The starting design is a nanobody modelled against a bacterial glutaredoxin. All structures and outcomes here are computed, and experiments might tell a different story.

Target sequence: MENLILYYKPTCPYCKKVQRFMGKNGIDIEMRNIDENESIKNELIEKGGKNQVPCLLIEGKAMYESSDIIDYLKENLVK

Starting nanobody: QLQLQESGPGLVKPSETLSLTCTVSGGSVTARGYLWGWIRQPPGKGLEWIGHIDSSGRTDYEPSLENRVTISVDTSKNQFSLKLSSVTAADTAVYYCARFEEGQIEEHRGQGTLVTVSS

Structure prediction before any mutation:
Amino acid sequence: MENLILYYKPTCPYCKKVQRFMGKNGIDIEMRNIDENESIKNELIEKGGKNQVPCLLIEGKAMYESSDIIDYLKENLVK
Amino acid sequence: QLQLQESGPGLVKPSETLSLTCTVSGGSVTARGYLWGWIRQPPGKGLEWIGHIDSSGRTDYEPSLENRVTISVDTSKNQFSLKLSSVTAADTAVYYCARFEEGQIEEHRGQGTLVTVSS
């Protein structure tokens, strides 16, 4: 089982695109809202290297860009 | 420089339609690479994305709102708009129009306008 975390912010339409894909496909992974507090935003920057959402951490390695994230989820988590 | 300004009634009666317009200056609603949309902040709550429209006219809406929301563009006036039908007190919020760009952590927002749903 892969350790997956999606960093997002509630007003980000590109984050919503990823979340909708996940909902449509029954994908349920850990979500972290960078607007909730500074420590979550700092965690994103430290682990991902960029202050950018959406960001999928895959075993601690960052993947940015909503289309790339969706392709990963499709290829690895959709039956 | 880009400026977004919300306009519309600040008071809407329950069951009626909330209608807001965003006037864009210092940029064009037809510019590619951007999404034009609306977010809101209910009292004591965080910001919520409502929906957006792209340069091709394609829309995307928050699923819980999608059957009540219409976002449209008037290119001749360089404006885009929000209509939210069948409002209740739960729709009372500060409404912001916004431009979104992928790769930018912060959207460009207008100053916001309070819309109160009350009889």

Residues are numbered sequentially along each chain, without an antibody numbering scheme.

The binder's Leu35, Ile39, Leu47, Trp49, His52 and Phe100 gather around a target patch formed by Thr11, Pro13 and Tyr14. On one side, binder Asp60 and Glu62 form salt bridges with Arg20 and Lys16 of a target helix. On the other, the CDR3 loop sets Glu102 against target Tyr14 and Ser66, Ile105 among the target's loops, and Glu106 beside target Lys9. Each trial edits the incumbent, the best design so far.

## Trial 1

What do two conservative CDR3 edits, E102D/I105L, do?

Result: They are predicted to impair binding, and no reliable pose emerges. Aspartate may be too short to keep Glu102's hydrogen bonds to target Ser66, while leucine reshapes a side chain resting on the target's loops.

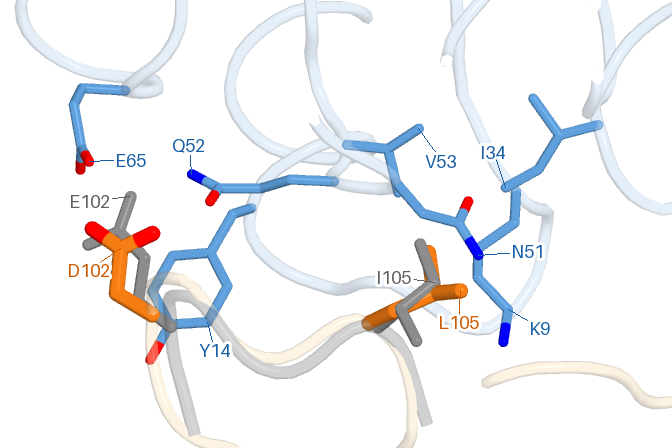
E102D/I105L near target Lys9, Tyr14 and Val53, with old side chains gray, new ones orange and target residues blue. In every panel, a dashed line is a polar contact in that particular model; a bond that most other predictions lack is treated as absent in the text.

## Trial 2

How do two tryptophans, E102W/E107W, fare in CDR3?

Result: The variant underperforms badly in silico and cannot be placed with confidence. Binder Glu107 only grazes target Lys9 and Thr11, whereas Glu102 is closely engaged. Lost hydrogen bonds or added bulk could be responsible.

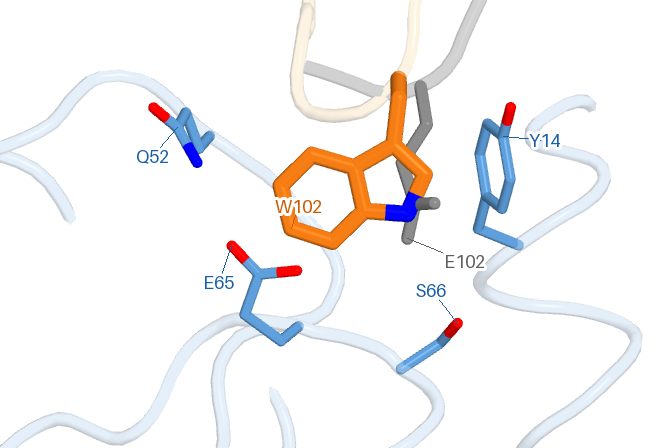
E102W beside target Tyr14, Glu65 and Ser66.

## Trial 3

What happens with L35P/I105L, spanning CDR1 and CDR3?

Result: Predicted binding is impaired, and the pose is uncertain. The incumbent's Leu35 lies against target Pro13 and Tyr14. Proline could shrink that contact and strain the backbone, though its effect cannot be separated from that of Leu105.

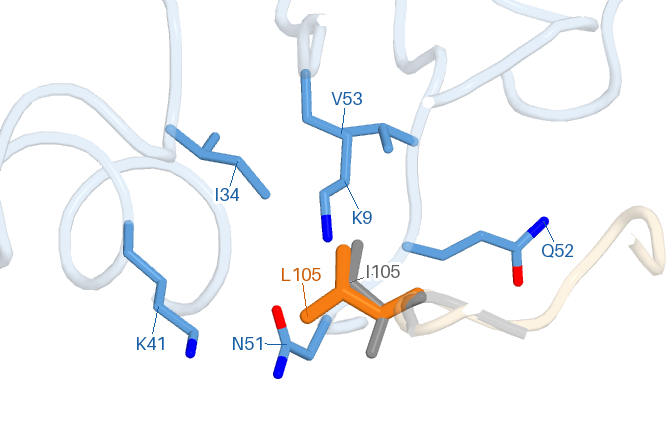
I105L among target Lys9, Ile34, Asn51 and Val53.

## Trial 4

Suppose three acids become hydrophobic, through D60W/E101V/E102V?

Result: The edits are predicted to impair binding severely, leaving no dependable pose. Binder Glu101 hardly meets the target, but the other replacements can supply neither Asp60's salt bridge to target Arg20 nor Glu102's side-chain hydrogen bonds to target Ser66.

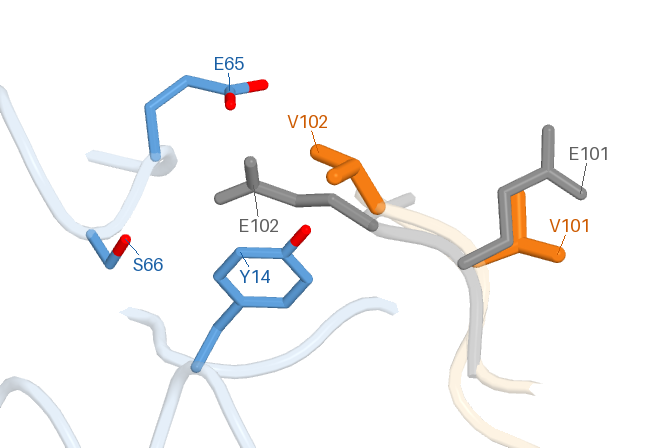
E101V/E102V near target Tyr14, Glu65 and Ser66.

## Trial 5

What if E101R/E106I makes CDR3 less acidic?

Result: This design underperforms in silico, with its placement unresolved. Isoleucine cannot reproduce Glu106's salt bridge to target Lys9, a plausible cost, although Arg101 may contribute too.

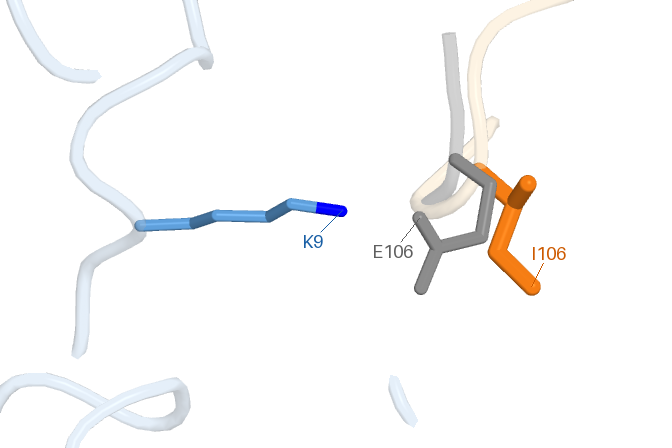
E106I next to target Lys9.

## Trial 6

How does D60M/E106D, removing one acid and shortening another, compare?

Result: The pair is predicted to improve binding and becomes the incumbent. In CDR2, Met60 trades a salt bridge with target Arg20 for packing against target Lys16, Lys17 and Arg20. These basic residues have long hydrocarbon stems, which probably suit a flexible, nonpolar neighbour. Binder Asp106 preserves the salt bridge to target Lys9.

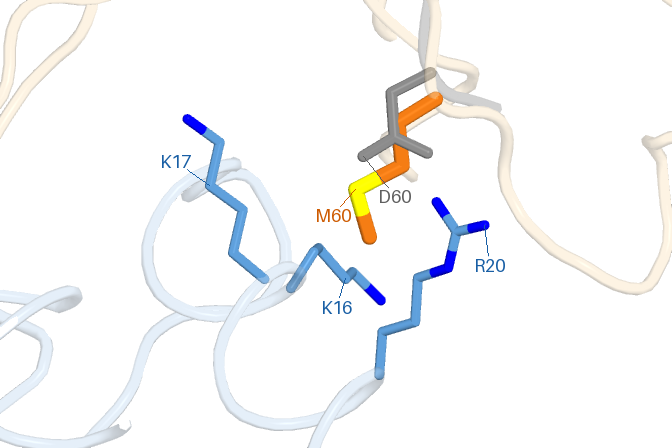
D60M alongside target Lys16, Lys17 and Arg20.

## Trial 7

Where does M60E/I105L take the design?

Result: It underperforms the incumbent in silico. Glu60 regains a salt bridge to target Arg20 but gives up methionine's broader packing. Leu105 keeps the backbone hydrogen bond to target Lys9 yet loses target Val53. Either loss could matter.

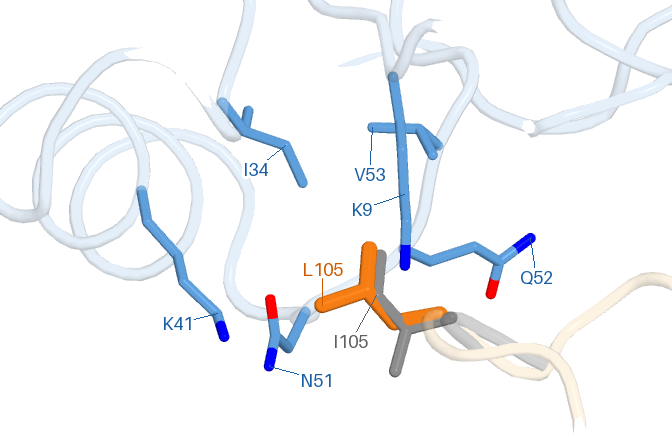
I105L with target Lys9, Ile34, Gln52 and Val53.

## Trial 8

What comes of a larger ring and a reversed charge in CDR3, F100W/E101K?

Result: The variant outperforms the incumbent in silico, and both edits carry forward. Trp100 still rests on target Pro13 and hydrogen-bonds to the backbone of target Thr11, while Phe100's backbone bond to target Tyr14 is gone. The indole offers a donor that phenylalanine's ring lacks, which may help. Lys101, like the glutamate before it, only brushes target Tyr14. Elsewhere, binder Tyr61 recovers a backbone hydrogen bond to target Arg20.

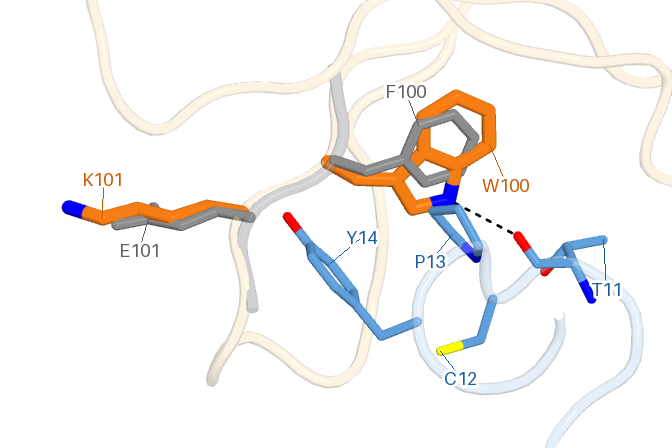
F100W/E101K near target Thr11, Pro13 and Tyr14.

## Trial 9

How does CDR3 respond to G103T/I105V?

Result: Predicted binding is greatly impaired, with no trustworthy pose. Binder Gly103 scarcely touches target Gln52, and valine trims Ile105, which packs against target Lys9, Ile34, Asn51, Gln52 and Val53. These contacts alone do not establish a cause.

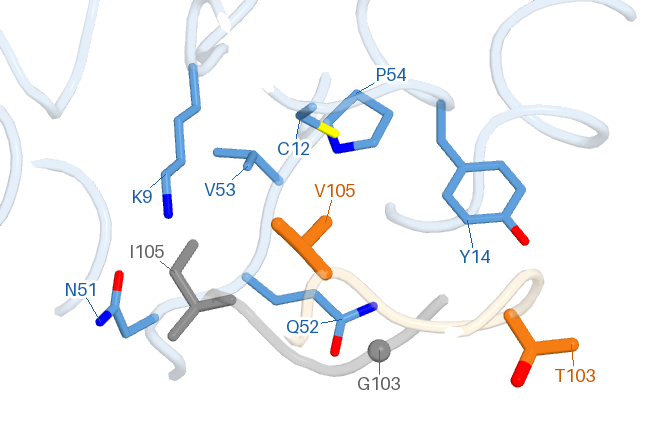
G103T/I105V near target Lys9, Asn51, Gln52 and Val53.

## Trial 10

What about a tryptophan and two asparagines, Y61W/G103N/I105N?

Result: The combination underperforms by a wide margin in silico, and its pose is unclear. Binder Tyr61 bonds to target Arg20 through its backbone, which tryptophan could in principle also do. Polar Asn105, however, seems a poor substitute for isoleucine's packing.

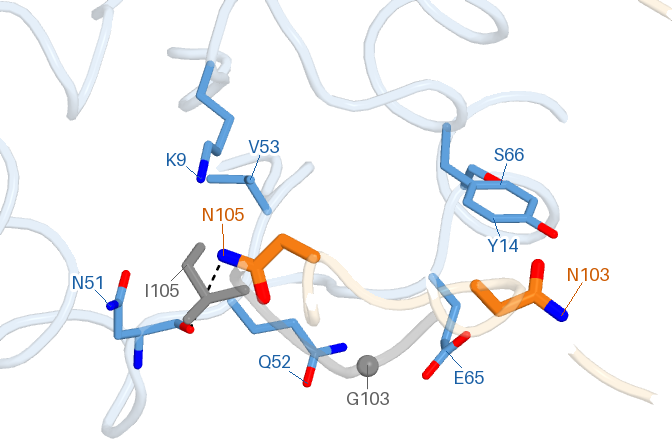
G103N/I105N near target Lys9, Gln52 and Val53.

## Trial 11

What follows when L35Y/I105Y turns two aliphatic side chains aromatic?

Result: A large impairment of binding is predicted, without a credible pose. Both original residues already sit against the target, Leu35 on target Pro13 and Tyr14, so the rings may crowd their sites.

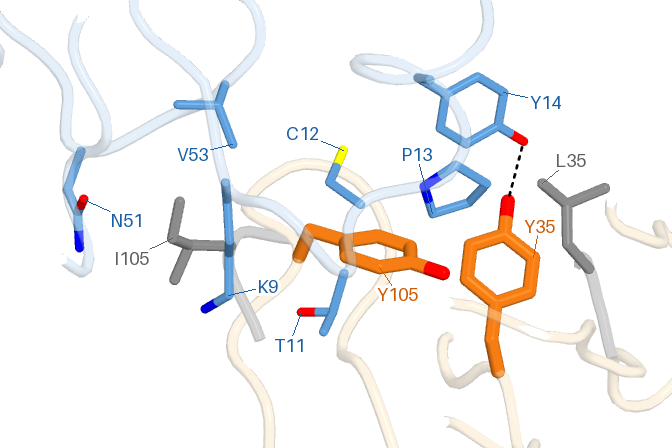
L35Y/I105Y with target Lys9, Pro13, Tyr14 and Asn51.

## Trial 12

What is the effect of M60D/Q104I?

Result: The design underperforms heavily in silico. Asp60 exchanges packing along the target helix for the Arg20 salt bridge, and Ile104 skims target Gln52 where glutamine has no steady contact. Nearby, binder Ile105 and Asp106 lose their bonds to target Lys9, and Ile105 leaves target Ile34, suggesting that CDR3 shifts.

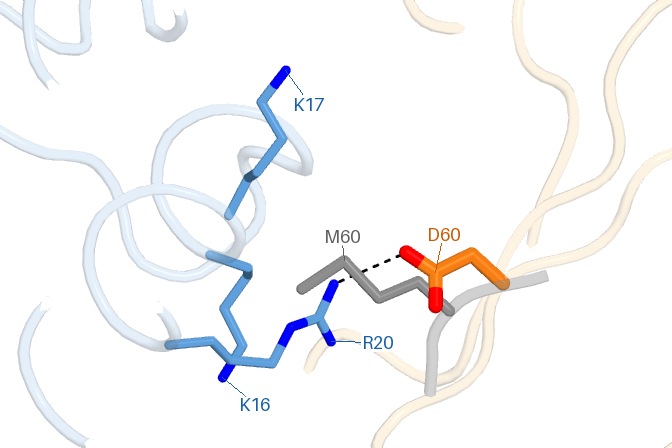
M60D beside target Lys16, Lys17 and Arg20.

## Trial 13

How do two aspartates, W100D/I105D, behave?

Result: They are predicted to impair binding sharply, and no convincing complex forms. Small, charged groups are costly to bury and probably cannot replace Trp100 on target Pro13 or Ile105 among the target's loops.

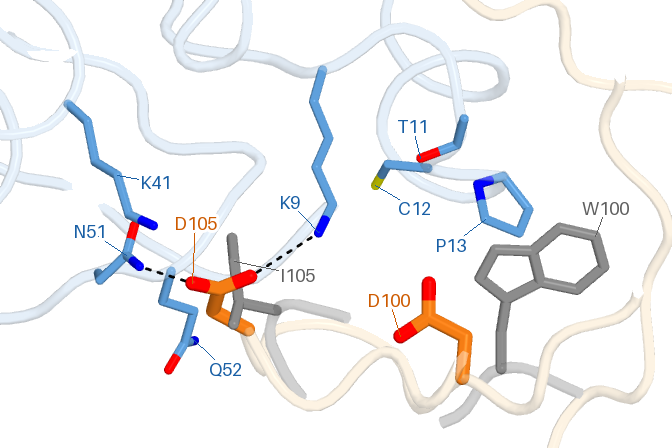
W100D/I105D near target Lys9, Thr11, Pro13 and Asn51.

## Trial 14

What changes with E102R/E107M?

Result: The variant underperforms in silico. Arg102 removes the like-charge pairing with target Glu65, packs against it and still holds target Tyr14, but the hydrogen bonds to target Ser66 vanish. Met107 loses Glu107's hydrogen bond to target Thr11, and binder Ile105 loses its backbone bond to target Lys9. These losses apparently outweigh any relief from repulsion.

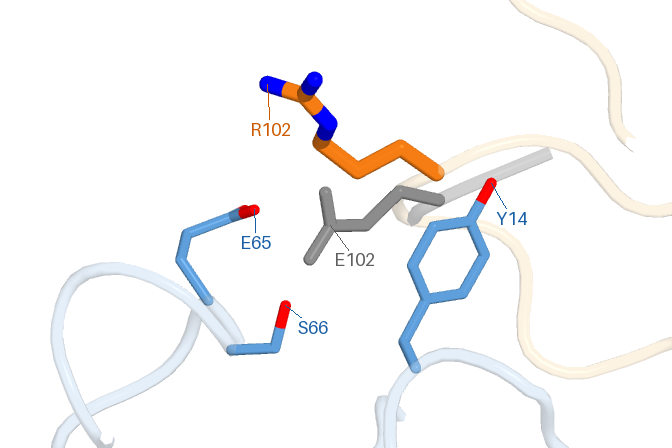
E102R with target Tyr14, Glu65 and Ser66.

## Trial 15

What happens when a CDR1 edit joins an earlier pair, as G33E/G103T/I105V?

Result: The trio is predicted to improve binding and becomes the incumbent. Val105 keeps the backbone bond to target Lys9 but packs only against target Asn51, and Thr103 just grazes target Gln52 and Glu65. Gains appear elsewhere: binder Glu107 forms a salt bridge with target Lys9, while binder Trp49 and Glu102 pack against target Pro13 and Glu65, respectively.

Only G33E separates this design from trial 9, so it makes the difference in this background. Yet Glu33, like glycine, hardly reaches target Tyr14, and its own contacts do not explain the reversal.

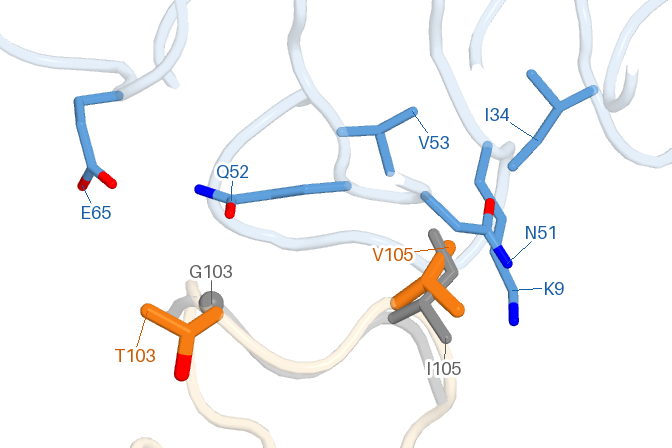
G103T/I105V with target Lys9, Asn51, Gln52 and Glu65.

## Trial 16

How does T103L/V105N compare?

Result: It underperforms markedly in silico. Leu103 adds a backbone hydrogen bond to target Gln52, but Asn105 loses valine's bond to target Lys9 and its packing on target Asn51. Binder Glu102 also loses target Glu65 and the backbone of Ser66, so the disturbance seems to spread along CDR3.

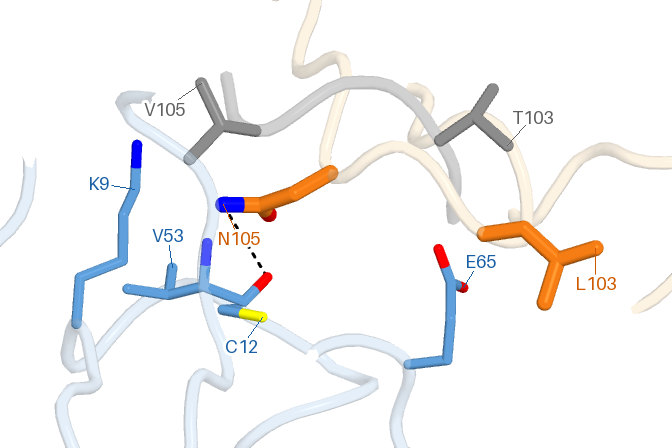
T103L/V105N near target Lys9, Val53 and Glu65, with the old binder laid onto the new pose.

## Trial 17

What if W100S/T103R shrinks one side chain and enlarges another?

Result: Modelled binding is strongly impaired, and the pose is in doubt. Serine probably cannot cover target Pro13 or reach target Thr11 as Trp100 does. Arg103 also brings bulk and charge to a position with only glancing contacts.

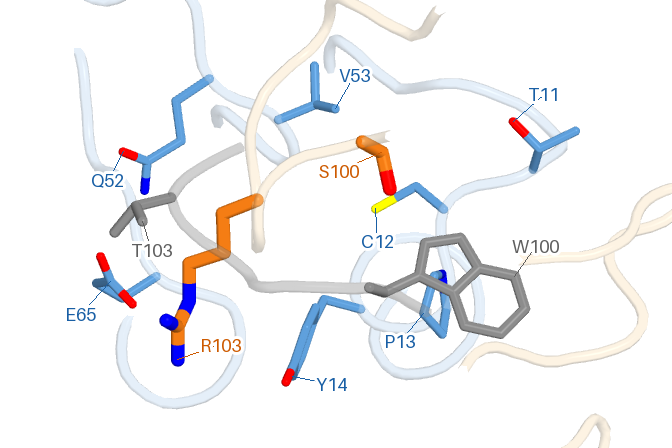
W100S/T103R near target Thr11, Pro13, Gln52 and Glu65.

## Trial 18

How do L35F/W100Y/D106E, each within its chemical family, add up?

Result: Together they underperform badly in silico, yielding no reliable pose. Glu106 bridges to target Lys9 in the starting design, so suspicion falls more on the altered shapes around target Pro13, though no edit is isolated.

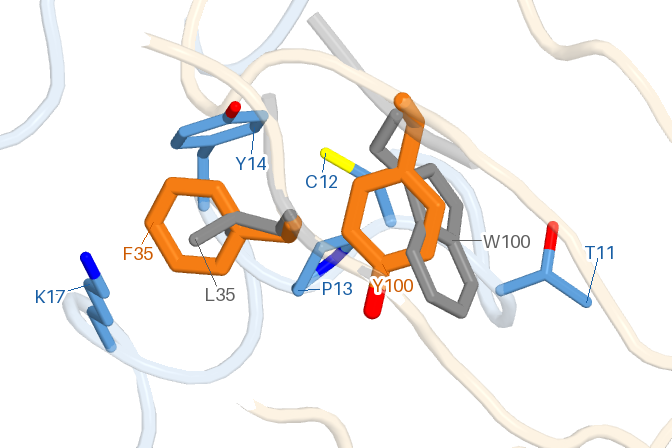
L35F/W100Y near target Thr11, Pro13 and Tyr14, with the variant laid onto the earlier design's pose.

## Trial 19

What does Y61Q/E102M/E107A do?

Result: It is predicted to impair binding greatly, and the binder has no assured placement. Gln61 might keep the backbone bond to target Arg20. The other edits remove carboxylates that engage target Ser66, Lys9 and Thr11, a likelier cost.

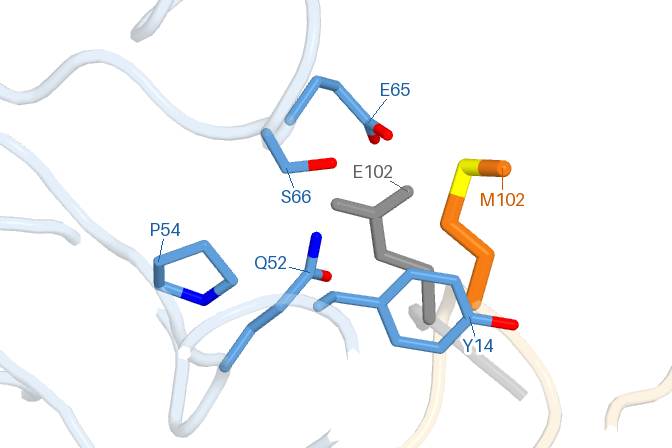
E102M beside target Tyr14, Glu65 and Ser66.

## What this target wants

The best design comes from trial 15. It carries G33E/D60M/F100W/E101K/G103T/I105V/E106D and far outperforms the start in silico, with a confidently modelled interface.

Final nanobody: QLQLQESGPGLVKPSETLSLTCTVSGGSVTAREYLWGWIRQPPGKGLEWIGHIDSSGRTMYEPSLENRVTISVDTSKNQFSLKLSSVTAADTAVYYCARWKETQVDEHRGQGTLVTVSS

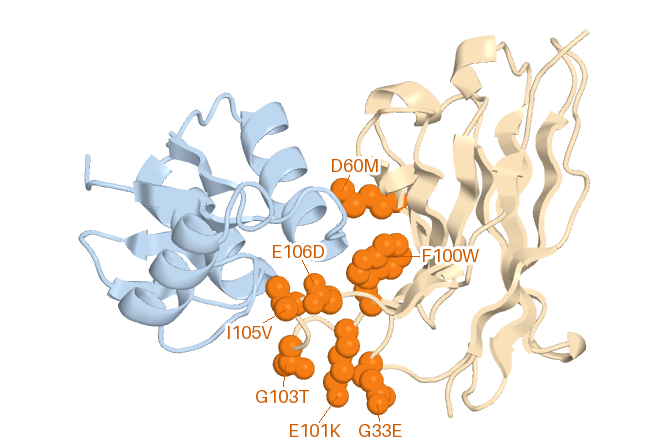
The whole final complex, with the target pale blue, the binder pale orange and side chains that differ from the start as orange spheres.

The predictions favor a largely nonpolar cradle around target Thr11, Pro13 and Tyr14, built from binder Leu35, Ile39, Leu47, Trp49, His52 and Trp100, the last also donating a hydrogen bond. Along the target's basic helix, they favor designs with methionine over an acid at binder position 60, supported by Tyr61's backbone and Glu62's salt bridge.

In CDR3, the favored pattern keeps Glu102 for target Tyr14 and Ser66, despite the nearby target Glu65, and places acids at 106 and 107 for target Lys9. Position 105 suits a beta-branched hydrophobic residue whose backbone bonds to that lysine: isoleucine, or valine in the company of Glu33 and Thr103.

The predictions argue against replacing Glu102, putting proline or aromatic rings at 35, small polar residues at 100, or leucine, tyrosine, asparagine or aspartate at 105. Because every trial combines edits, these preferences are best supported in the combinations tried.